User: I have a 69-residue minibinder for glycerol dehydratase from Eubacteriales Family XIII. Incertae Sedis.

The target, possibly one domain of the protein: MLISEGSKPAIMIHVNEKFGGENILDQICHGIEEEGIPYEVKVVNGRDHIAMAYEACQTSRLGVGIGITEGYIALHYEKLEAESPLFCISTHEDMEKIRSMGTNGARLVKRMPFKNLRE

The starting design: EEEEEEEELELYEIESMSDEELADQLIRLFATEEDEPVMKLMFRIINEGYKRMGEEEFQELYEERREQQ

The predicted pose of the binder on its target:
Amino acid sequence: MLISEGSKPAIMIHVNEKFGGENILDQICHGIEEEGIPYEVKVVNGRDHIAMAYEACQTSRLGVGIGITEGYIALHYEKLEAESPLFCISTHEDMEKIRSMGTNGARLVKRMPFKNLRE
Amino acid sequence: EEEEEEEELELYEIESMSDEELADQLIRLFATEEDEPVMKLMFRIINEGYKRMGEEEFQELYEERREQQ
């Protein structure tokens, strides 16, 4: 038996240090939890939600990353170009759409149809 | 038009698919998952399925088709 405590398969969520919206993070995490997928949260020193999401998905063993700043949330996937996240929304959206960012991260892992964020 | 307005051509072809073809194509695209054009096509198929029958019913059809794979 090897005690490999390396990275576990998980959606990676990067939040910047100045992020004060714990309710937003909670909603995203609940969306992932409802779909039954593991996730991990890391505080990073970044200001660009897209770049943060891209780095997150590149480190995620599930290939899915979320970047959260004070103003924006991006959901990214390891096979997409860095400048082109799968979804990007404002943190001023209603909480259902914010939760759906987490849901869609999990649905990407599960290969399930995404919830509609584009109206 | 022949500039492969791939989006317009893809949309027309998607609208021509049966409900089962929509679900089957989405299953295939998730197995490919290679780049942005694939993701855009997935969004259009999902949107069409949702338009026809709503999120719950399309998701159920998708799951049924996947179980039969």
């Amino acid at each position: 038996m090897l005690i490999s405590e390396g990275s576990k398969p998980a959606i990676m969520i990067h939040v910047n240090e100045k992020f004060g919206g714990e309710n937003i993070l909670d909603q995203i995490c609940h969306g992932i939890e409802e779909e039954g997928i593991p996730y991990e949260v890391k505080v990073v020193n970044g200001r660009d939600h897209i770049a943060m999401a891209y780095e997150a998905c590149q480190t995620s063993r599930l290939g899915v990353g979320i970047g959260i700043t004070e103003g924006y949330i991006a959901l990214h996937y390891e096979k997409l170009e860095a400048e082109s996240p799968l979804f990007c929304i404002s943190t001023h959206e209603d909480m259902e759409k914010i939760r759906s960012m987490g849901t869609n991260g999990a649905r990407l892992v599960k290969r399930m149809p995404f919830k509609n964020l584009r109206e | 038009e022949e500039e492969e307005e791939e989006e317009e051509l893809e949309l027309y072809e998607i609208e021509s698919m049966s409900d089962e073809e929509l679900a089957d194509q989405l299953i295939r695209l998730f197995a490919t998952e290679e780049d942005e054009p694939v993701m855009k096509l997935m969004f259009r198929i999902i949107n069409e399925g949702y338009k026809r029958m709503g999120e719950e019913e399309f998701q159920e059809l998708y799951e049924e088709r996947r179980e039969q794979q």

How does it sit?

Model: Every structure and binding effect here is computed, not measured. Residues numbered up to 69 in this discussion are the binder's, and higher numbers are the target's.

The binder gathers around a target loop, R111 to F114, using L26 and F30 from helix 2, F43, I46 and Y50 from helix 3, and Q59, Y62 and E63 from helix 4. M39 and F43 reach neighbouring target strands. E34 and E55 form salt bridges with K79 and K115, respectively.

User: The first step is M39Y with Q59M. What happens?

Model: M39 starts against Y77 and L86, and Q59 against M112. The pair ranks better and becomes the reference, the design that further edits build on. Y39 contacts L80, L86 and F114, while M59 meets R107 and P113. P113 also gains a contact with F58 and a backbone hydrogen bond with Y50. Fuller nonpolar packing probably helps, though neither edit can be credited alone.

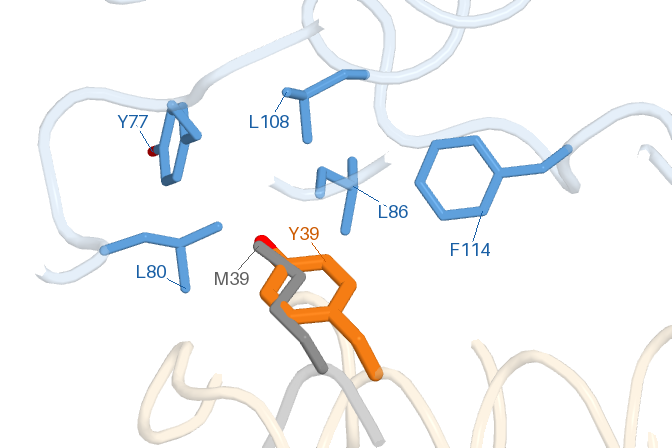
M39Y among target Y77, L80, L86, L108 and F114, with the old side chain gray, the new one orange and target residues blue. In every panel, a dashed line is a polar contact in that particular model; only those that persist from model to model count as bonds in the text.

User: What about F30K with Y39G?

Model: F30 lies against R111, M112 and F114, and Y39 against L80, L86 and F114. This variant ranks far worse, and the model cannot place it reliably. Lysine brings charge to a largely nonpolar contact and glycine removes a ring while loosening the helix, so either could be responsible.

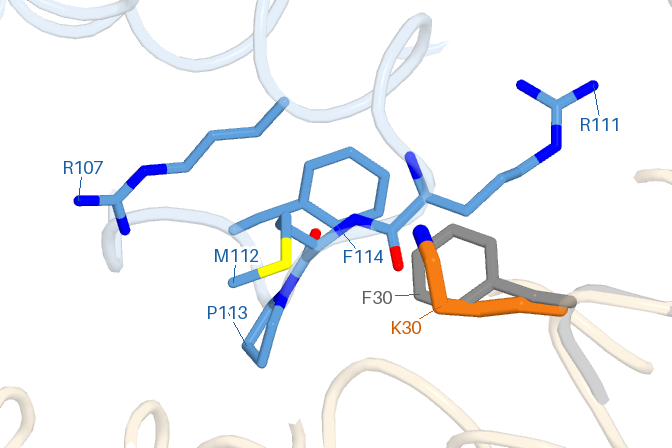
F30K overlaid on the earlier pose, with target R107 and R111 to F114.

User: And Y62R with E63Q, in helix 4?

Model: Y62 covers R111, M112 and P113 and hydrogen-bonds to the R111 backbone; E63 touches M112. The edits are predicted to impair binding severely, leaving no dependable structure. Losing the ring while adding net positive charge beside a basic loop is a plausible cause.

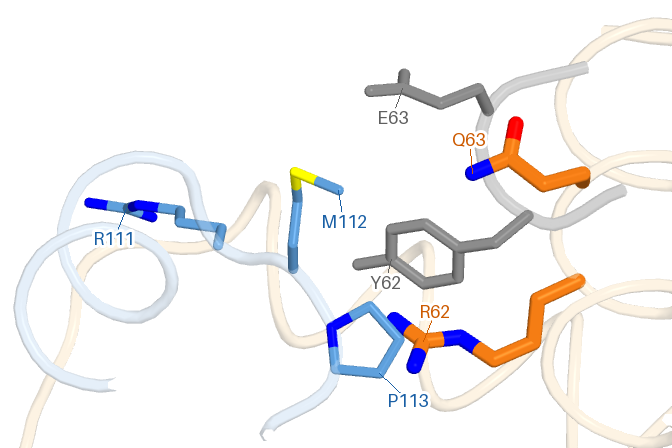
Y62R and E63Q beside target R111, M112 and P113.

User: How do F30T and N47R fare?

Model: F30 rests on R111, M112 and F114, whereas N47 in helix 3 only grazes N116. The pair underperforms badly in silico, and its placement is uncertain. Threonine may be too small to replace the ring, and arginine may be unwelcome near the target's positive charges.

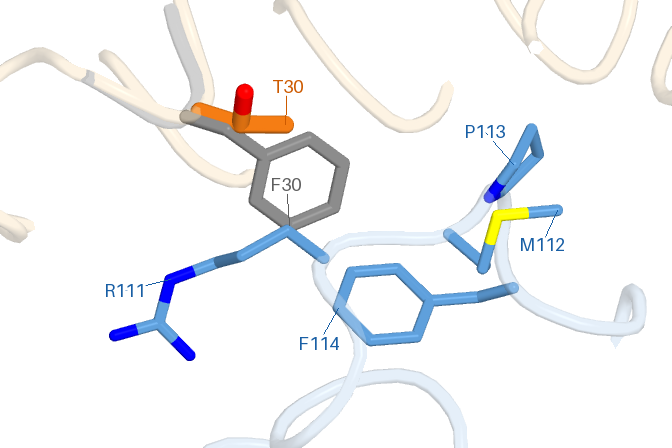
F30T superimposed on the earlier pose, with target R111 to F114.

User: Suppose F30M comes with F58N?

Model: Both rings touch the target loop, F30 at R111, M112 and F114, and F58 at P113. By the model, this design is much less likely to bind, and no clear arrangement emerges. Methionine stays hydrophobic but lacks a flat face, and asparagine is short and polar, so both may erode the packing.

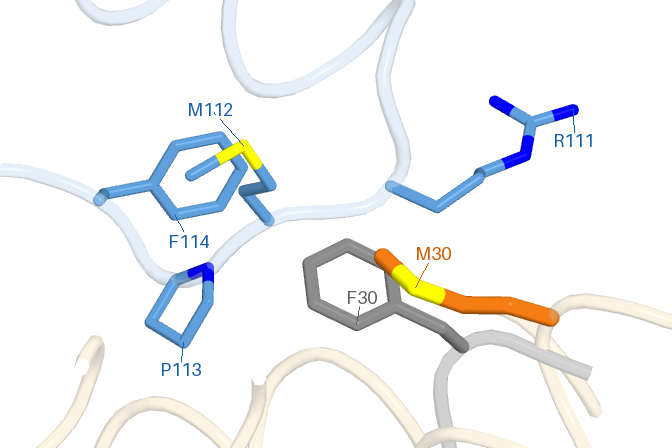
F30M next to target R111, M112, P113 and F114.

User: What do F43D and I46Q do in helix 3?

Model: F43 spans L86, F87 and F114, and I46 touches P113 and F114. The modelled interaction gets weaker. D43 contacts only R118, while Q46 keeps both partners and hydrogen-bonds to the F114 backbone. M59 trades R107 for M112, and P113 loses its F58 contact and Y50 hydrogen bond. A short, charged aspartate probably leaves the hydrophobic strand uncovered.

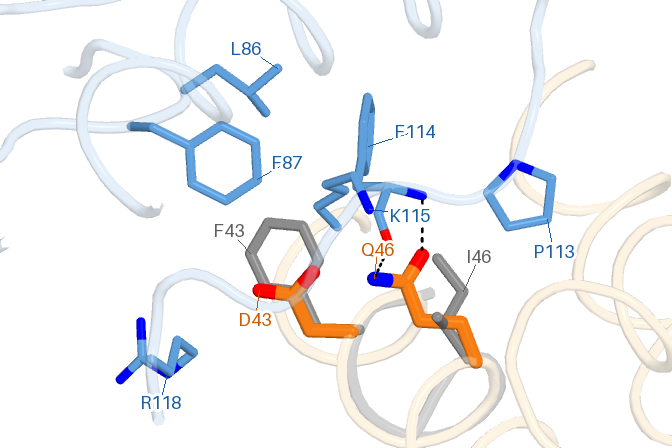
F43D and I46Q with target L86, F87, P113, F114, K115 and R118.

User: What follows from E63V with R66E?

Model: E63 touches M112, and R66, late in helix 4, hydrogen-bonds to the backbones of K110 and R111. The variant ranks worse. Both new residues merely brush M112. Y39 gains Y77 and L108, but the F58 contact and Y50 bond to P113 go, as does M59's contact with R107. Glutamate cannot donate arginine's hydrogen bonds, which may explain the decline.

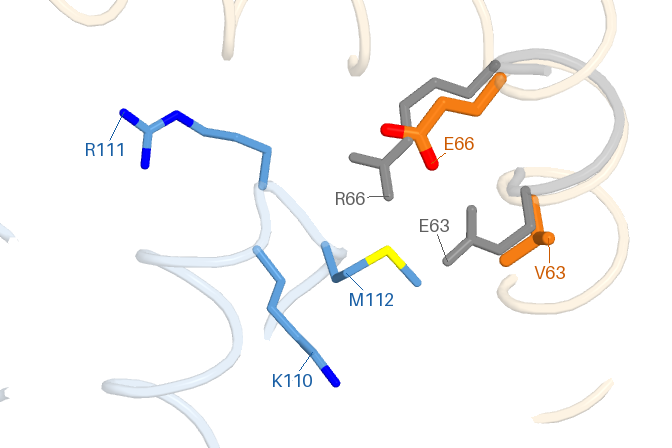
R66E and E63V near target K110, R111 and M112.

User: How about D35V with Y50A?

Model: D35, in a binder loop, hardly reaches L80. Y50 sits on P113 and hydrogen-bonds to the P113 and F114 backbones. Predicted binding is greatly impaired, with no trustworthy pose. Alanine offers neither ring nor hydroxyl, making it the likelier cause, although the edits are not separated.

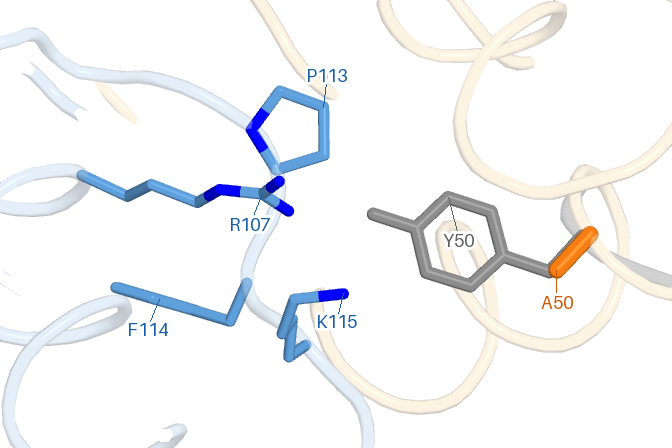
Y50A laid onto the earlier pose, with target R107, P113, F114 and K115.

User: And E34R with E55W?

Model: Loop residue E34 only skims K79 in the reference, while E55 in helix 4 forms salt bridges with R107 and K115. This step ranks far worse. The new contacts cannot be read with confidence, but removing two acids and adding arginine probably spoils the charge match with this basic surface.

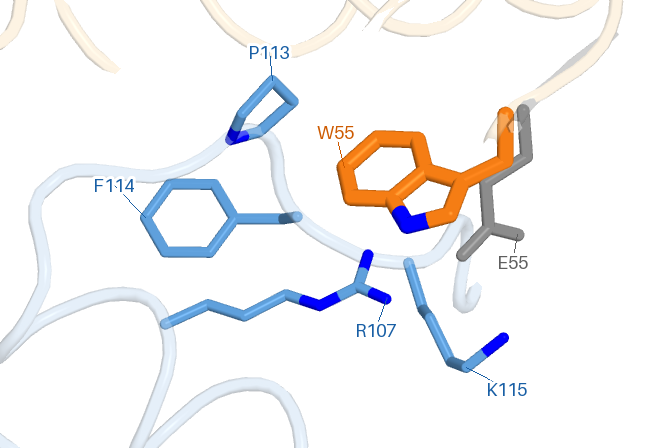
E55W overlaid on the earlier pose, with target R107, P113, F114 and K115.

User: What does the model make of N47Y with Y62L?

Model: N47 has a marginal contact with N116; Y62 lies along R111 to P113 and bonds to the R111 backbone. The design is far less likely to bind, by the model, which settles on no position for it. Leucine cannot supply that hydrogen bond, suggesting that hydrophobicity alone is insufficient, though the bulk of Y47 could also interfere.

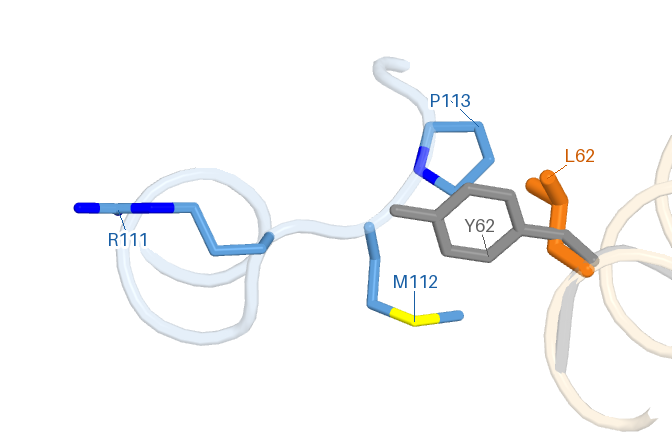
Y62L placed on the earlier pose, with target R111, M112 and P113.

User: Where does F43M with Y50V land?

Model: F43 covers L86, F87 and F114, and Y50 engages the backbone at P113 and F114. The pair heavily underperforms in silico, without a reliable geometry. Valine is short, has no hydroxyl and suits helices poorly, so it may dominate; methionine's own effect is unknown.

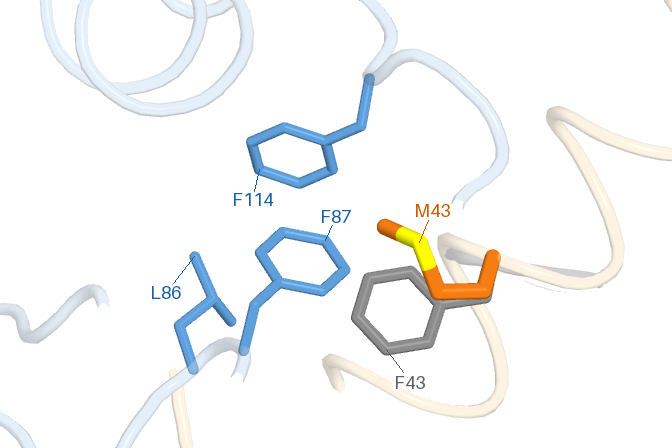
F43M superimposed on the earlier pose, with target L86, F87 and F114.

User: What happens with L26E and F43H?

Model: L26 leans on P113, and F43 on L86, F87 and F114. The modelled interaction gets much weaker. E26 scarcely reaches P113, H43 holds no lasting contact, and Y62 loses its packing against R111. These more polar replacements seem to give up nonpolar contact on both the loop and the strand.

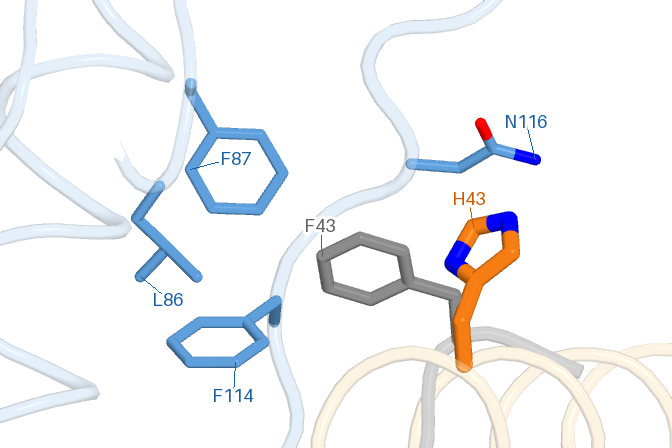
F43H among target L86, F87, F114 and N116.

User: And F43K with E63I?

Model: F43 again starts on L86, F87 and F114, with E63 on M112. The ranking is about level, so the reference stays. K43 lies against F87 and hydrogen-bonds to the L86 backbone, and I63 keeps M112. Lysine's long carbon chain and terminal amine may compensate for the ring, so position 43 apparently need not be aromatic.

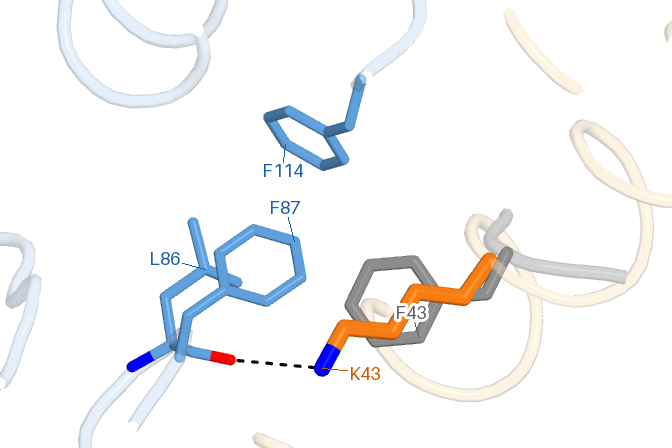
F43K beside target L86, F87 and F114.

User: What if I46Q is paired with M42I?

Model: I46 contacts P113 and F114, while M42, a helical turn away, just grazes F114. Predicted binding is essentially unchanged, and neither edit is kept. I42 remains marginal, and Q46 retains the packing and adds a hydrogen bond to the F114 backbone. Y39 gains Y77 and L108, but Y50, F58 and M59 each lose an interaction, so the changes may cancel. This points to F43D as the liability in the earlier pairing.

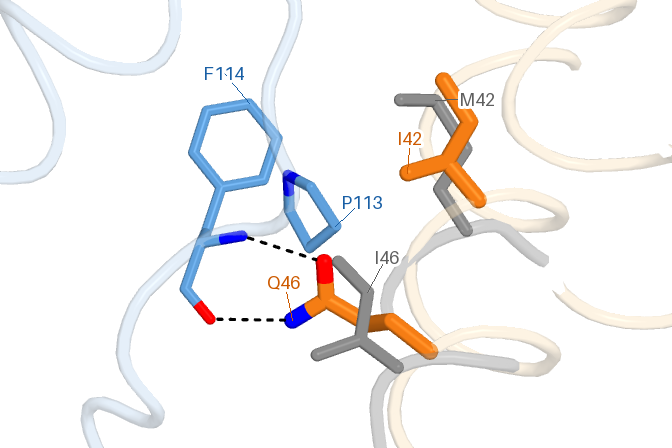
I46Q and M42I with target P113 and F114.

User: How does I46R with E55P compare?

Model: I46 sits against P113 and F114, and E55 pairs with R107 and K115. The variant ranks far worse and has no well-defined placement. Arginine puts charge on a nonpolar patch, while proline removes the salt bridges and may distort helix 4; any of these could contribute.

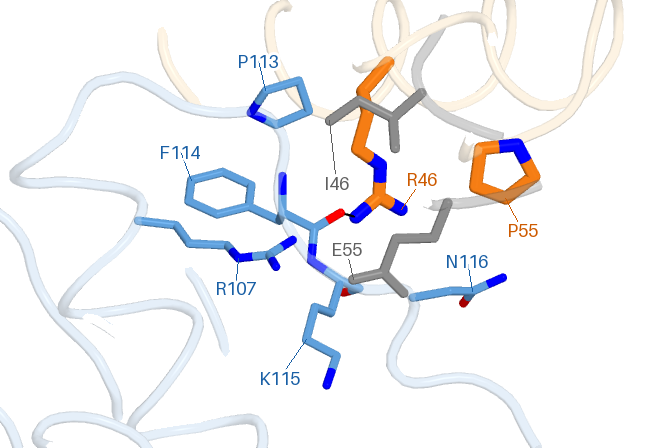
I46R and E55P near target R107 and P113 to N116.

User: What about E34L with E63I?

Model: E34 lightly touches K79, and E63 rests on M112. The pair performs about equally in silico and is not carried forward. L34 reaches Y77 and R111, I63 holds M112, and M59 gains it too. However, Y50 and F58 let go of P113, possibly offsetting the added packing.

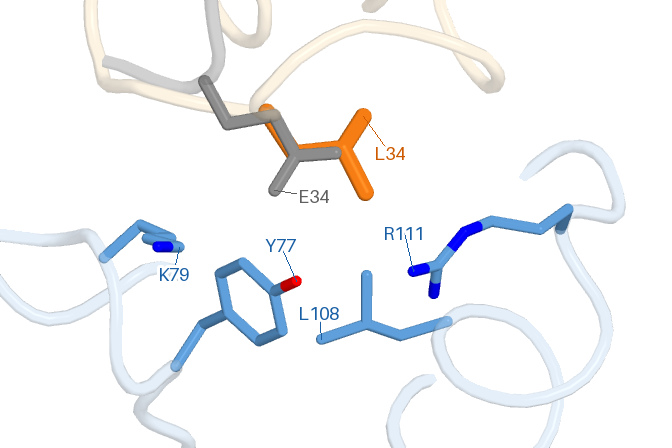
E34L among target Y77, K79, L108 and R111.

User: And F30K with Y39V?

Model: F30 meets R111, M112 and F114; Y39 meets L80, L86 and F114. The edits are predicted to impair binding sharply, and the complex is too uncertain to describe. Both rings flanking F114 disappear. Every F30 replacement so far accompanies a large drop, suggesting that its ring matters, though each comes with a second edit.

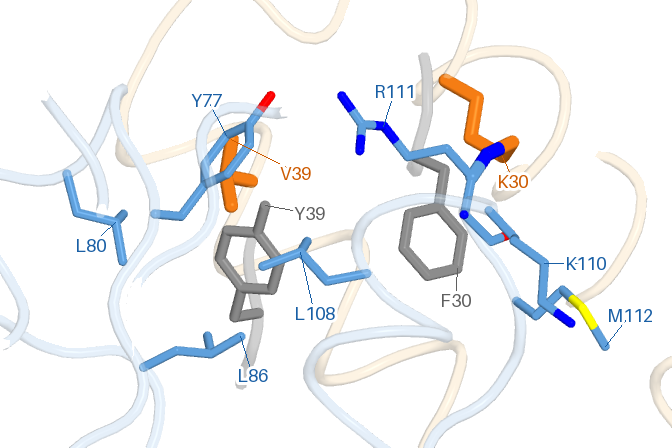
F30K and Y39V with target Y77, L80, L86, L108 and K110 to M112.

User: What comes of E33D with Y39F?

Model: Loop residue E33 has no persistent target contact, and Y39 touches L80, L86 and F114. This design outperforms the reference in silico and replaces it. D33 stays out of contact, while F39 keeps all three partners and adds Y77 and L108. E34 regains its K79 salt bridge and Y50 settles against F114, though Y62 loses packing on R111. Dropping the hydroxyl probably suits this hydrophobic pocket, but an indirect effect of D33 remains possible.

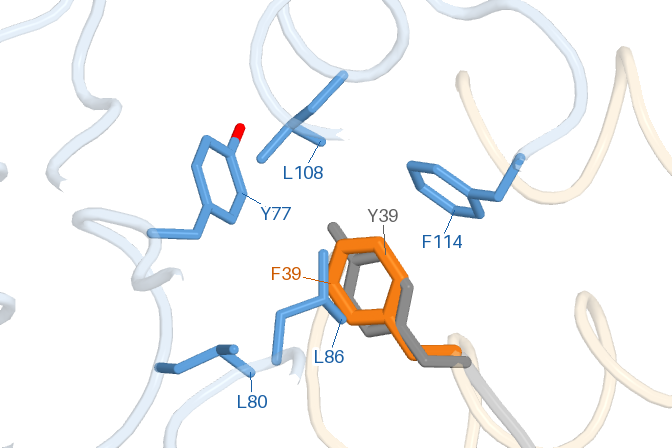
Y39F among target Y77, L80, L86, L108 and F114.

User: How do I27V and E63I fare on that reference?

Model: I27 in helix 2 makes no consistent target contact, and E63 touches M112. The modelled interaction holds about steady, so the reference stands. V27 is likewise out of contact, I63 retains M112, and F58 loses P113. The M112 contact appears not to need an acid.

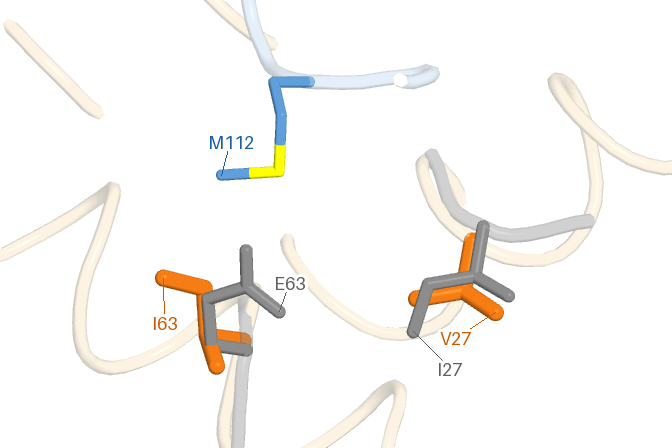
E63I and I27V shown with target M112.

User: Which design is best overall, and what does this target want?

Model: The best carries E33D, M39F and Q59M. It ranks far better than the start, with a confidently predicted interface.

Its sequence: EEEEEEEELELYEIESMSDEELADQLIRLFATDEDEPVFKLMFRIINEGYKRMGEEEFMELYEERREQQ

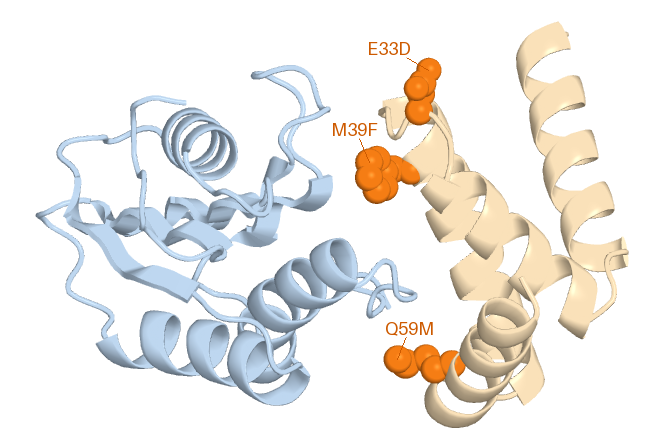
The final complex, with the target pale blue, the binder pale orange and side chains that differ from the start as orange spheres.

The predictions favor a hydrophobic cradle around target M112, P113 and F114, built from binder L26, F30, I46, F58 and M59. They favor an aromatic ring at 39, preferably phenylalanine, for the pocket lined by Y77, L80, L86, L108 and F114. Y50, Y62 and R66 supply hydrogen bonds to the target loop's backbone, while E34 and E55 complement the surrounding lysines and arginines. Position 43 seems to need a side chain that engages L86 and F87, as phenylalanine and lysine do. Leucine at 34, glutamine at 46 and isoleucine at 63 appear tolerated.

The predictions disfavor removing the rings at 30, 50 and 62, placing acids at 26, 43 or 66, and giving up the acid at 55. Because every step pairs two edits, these preferences for individual positions remain inferences.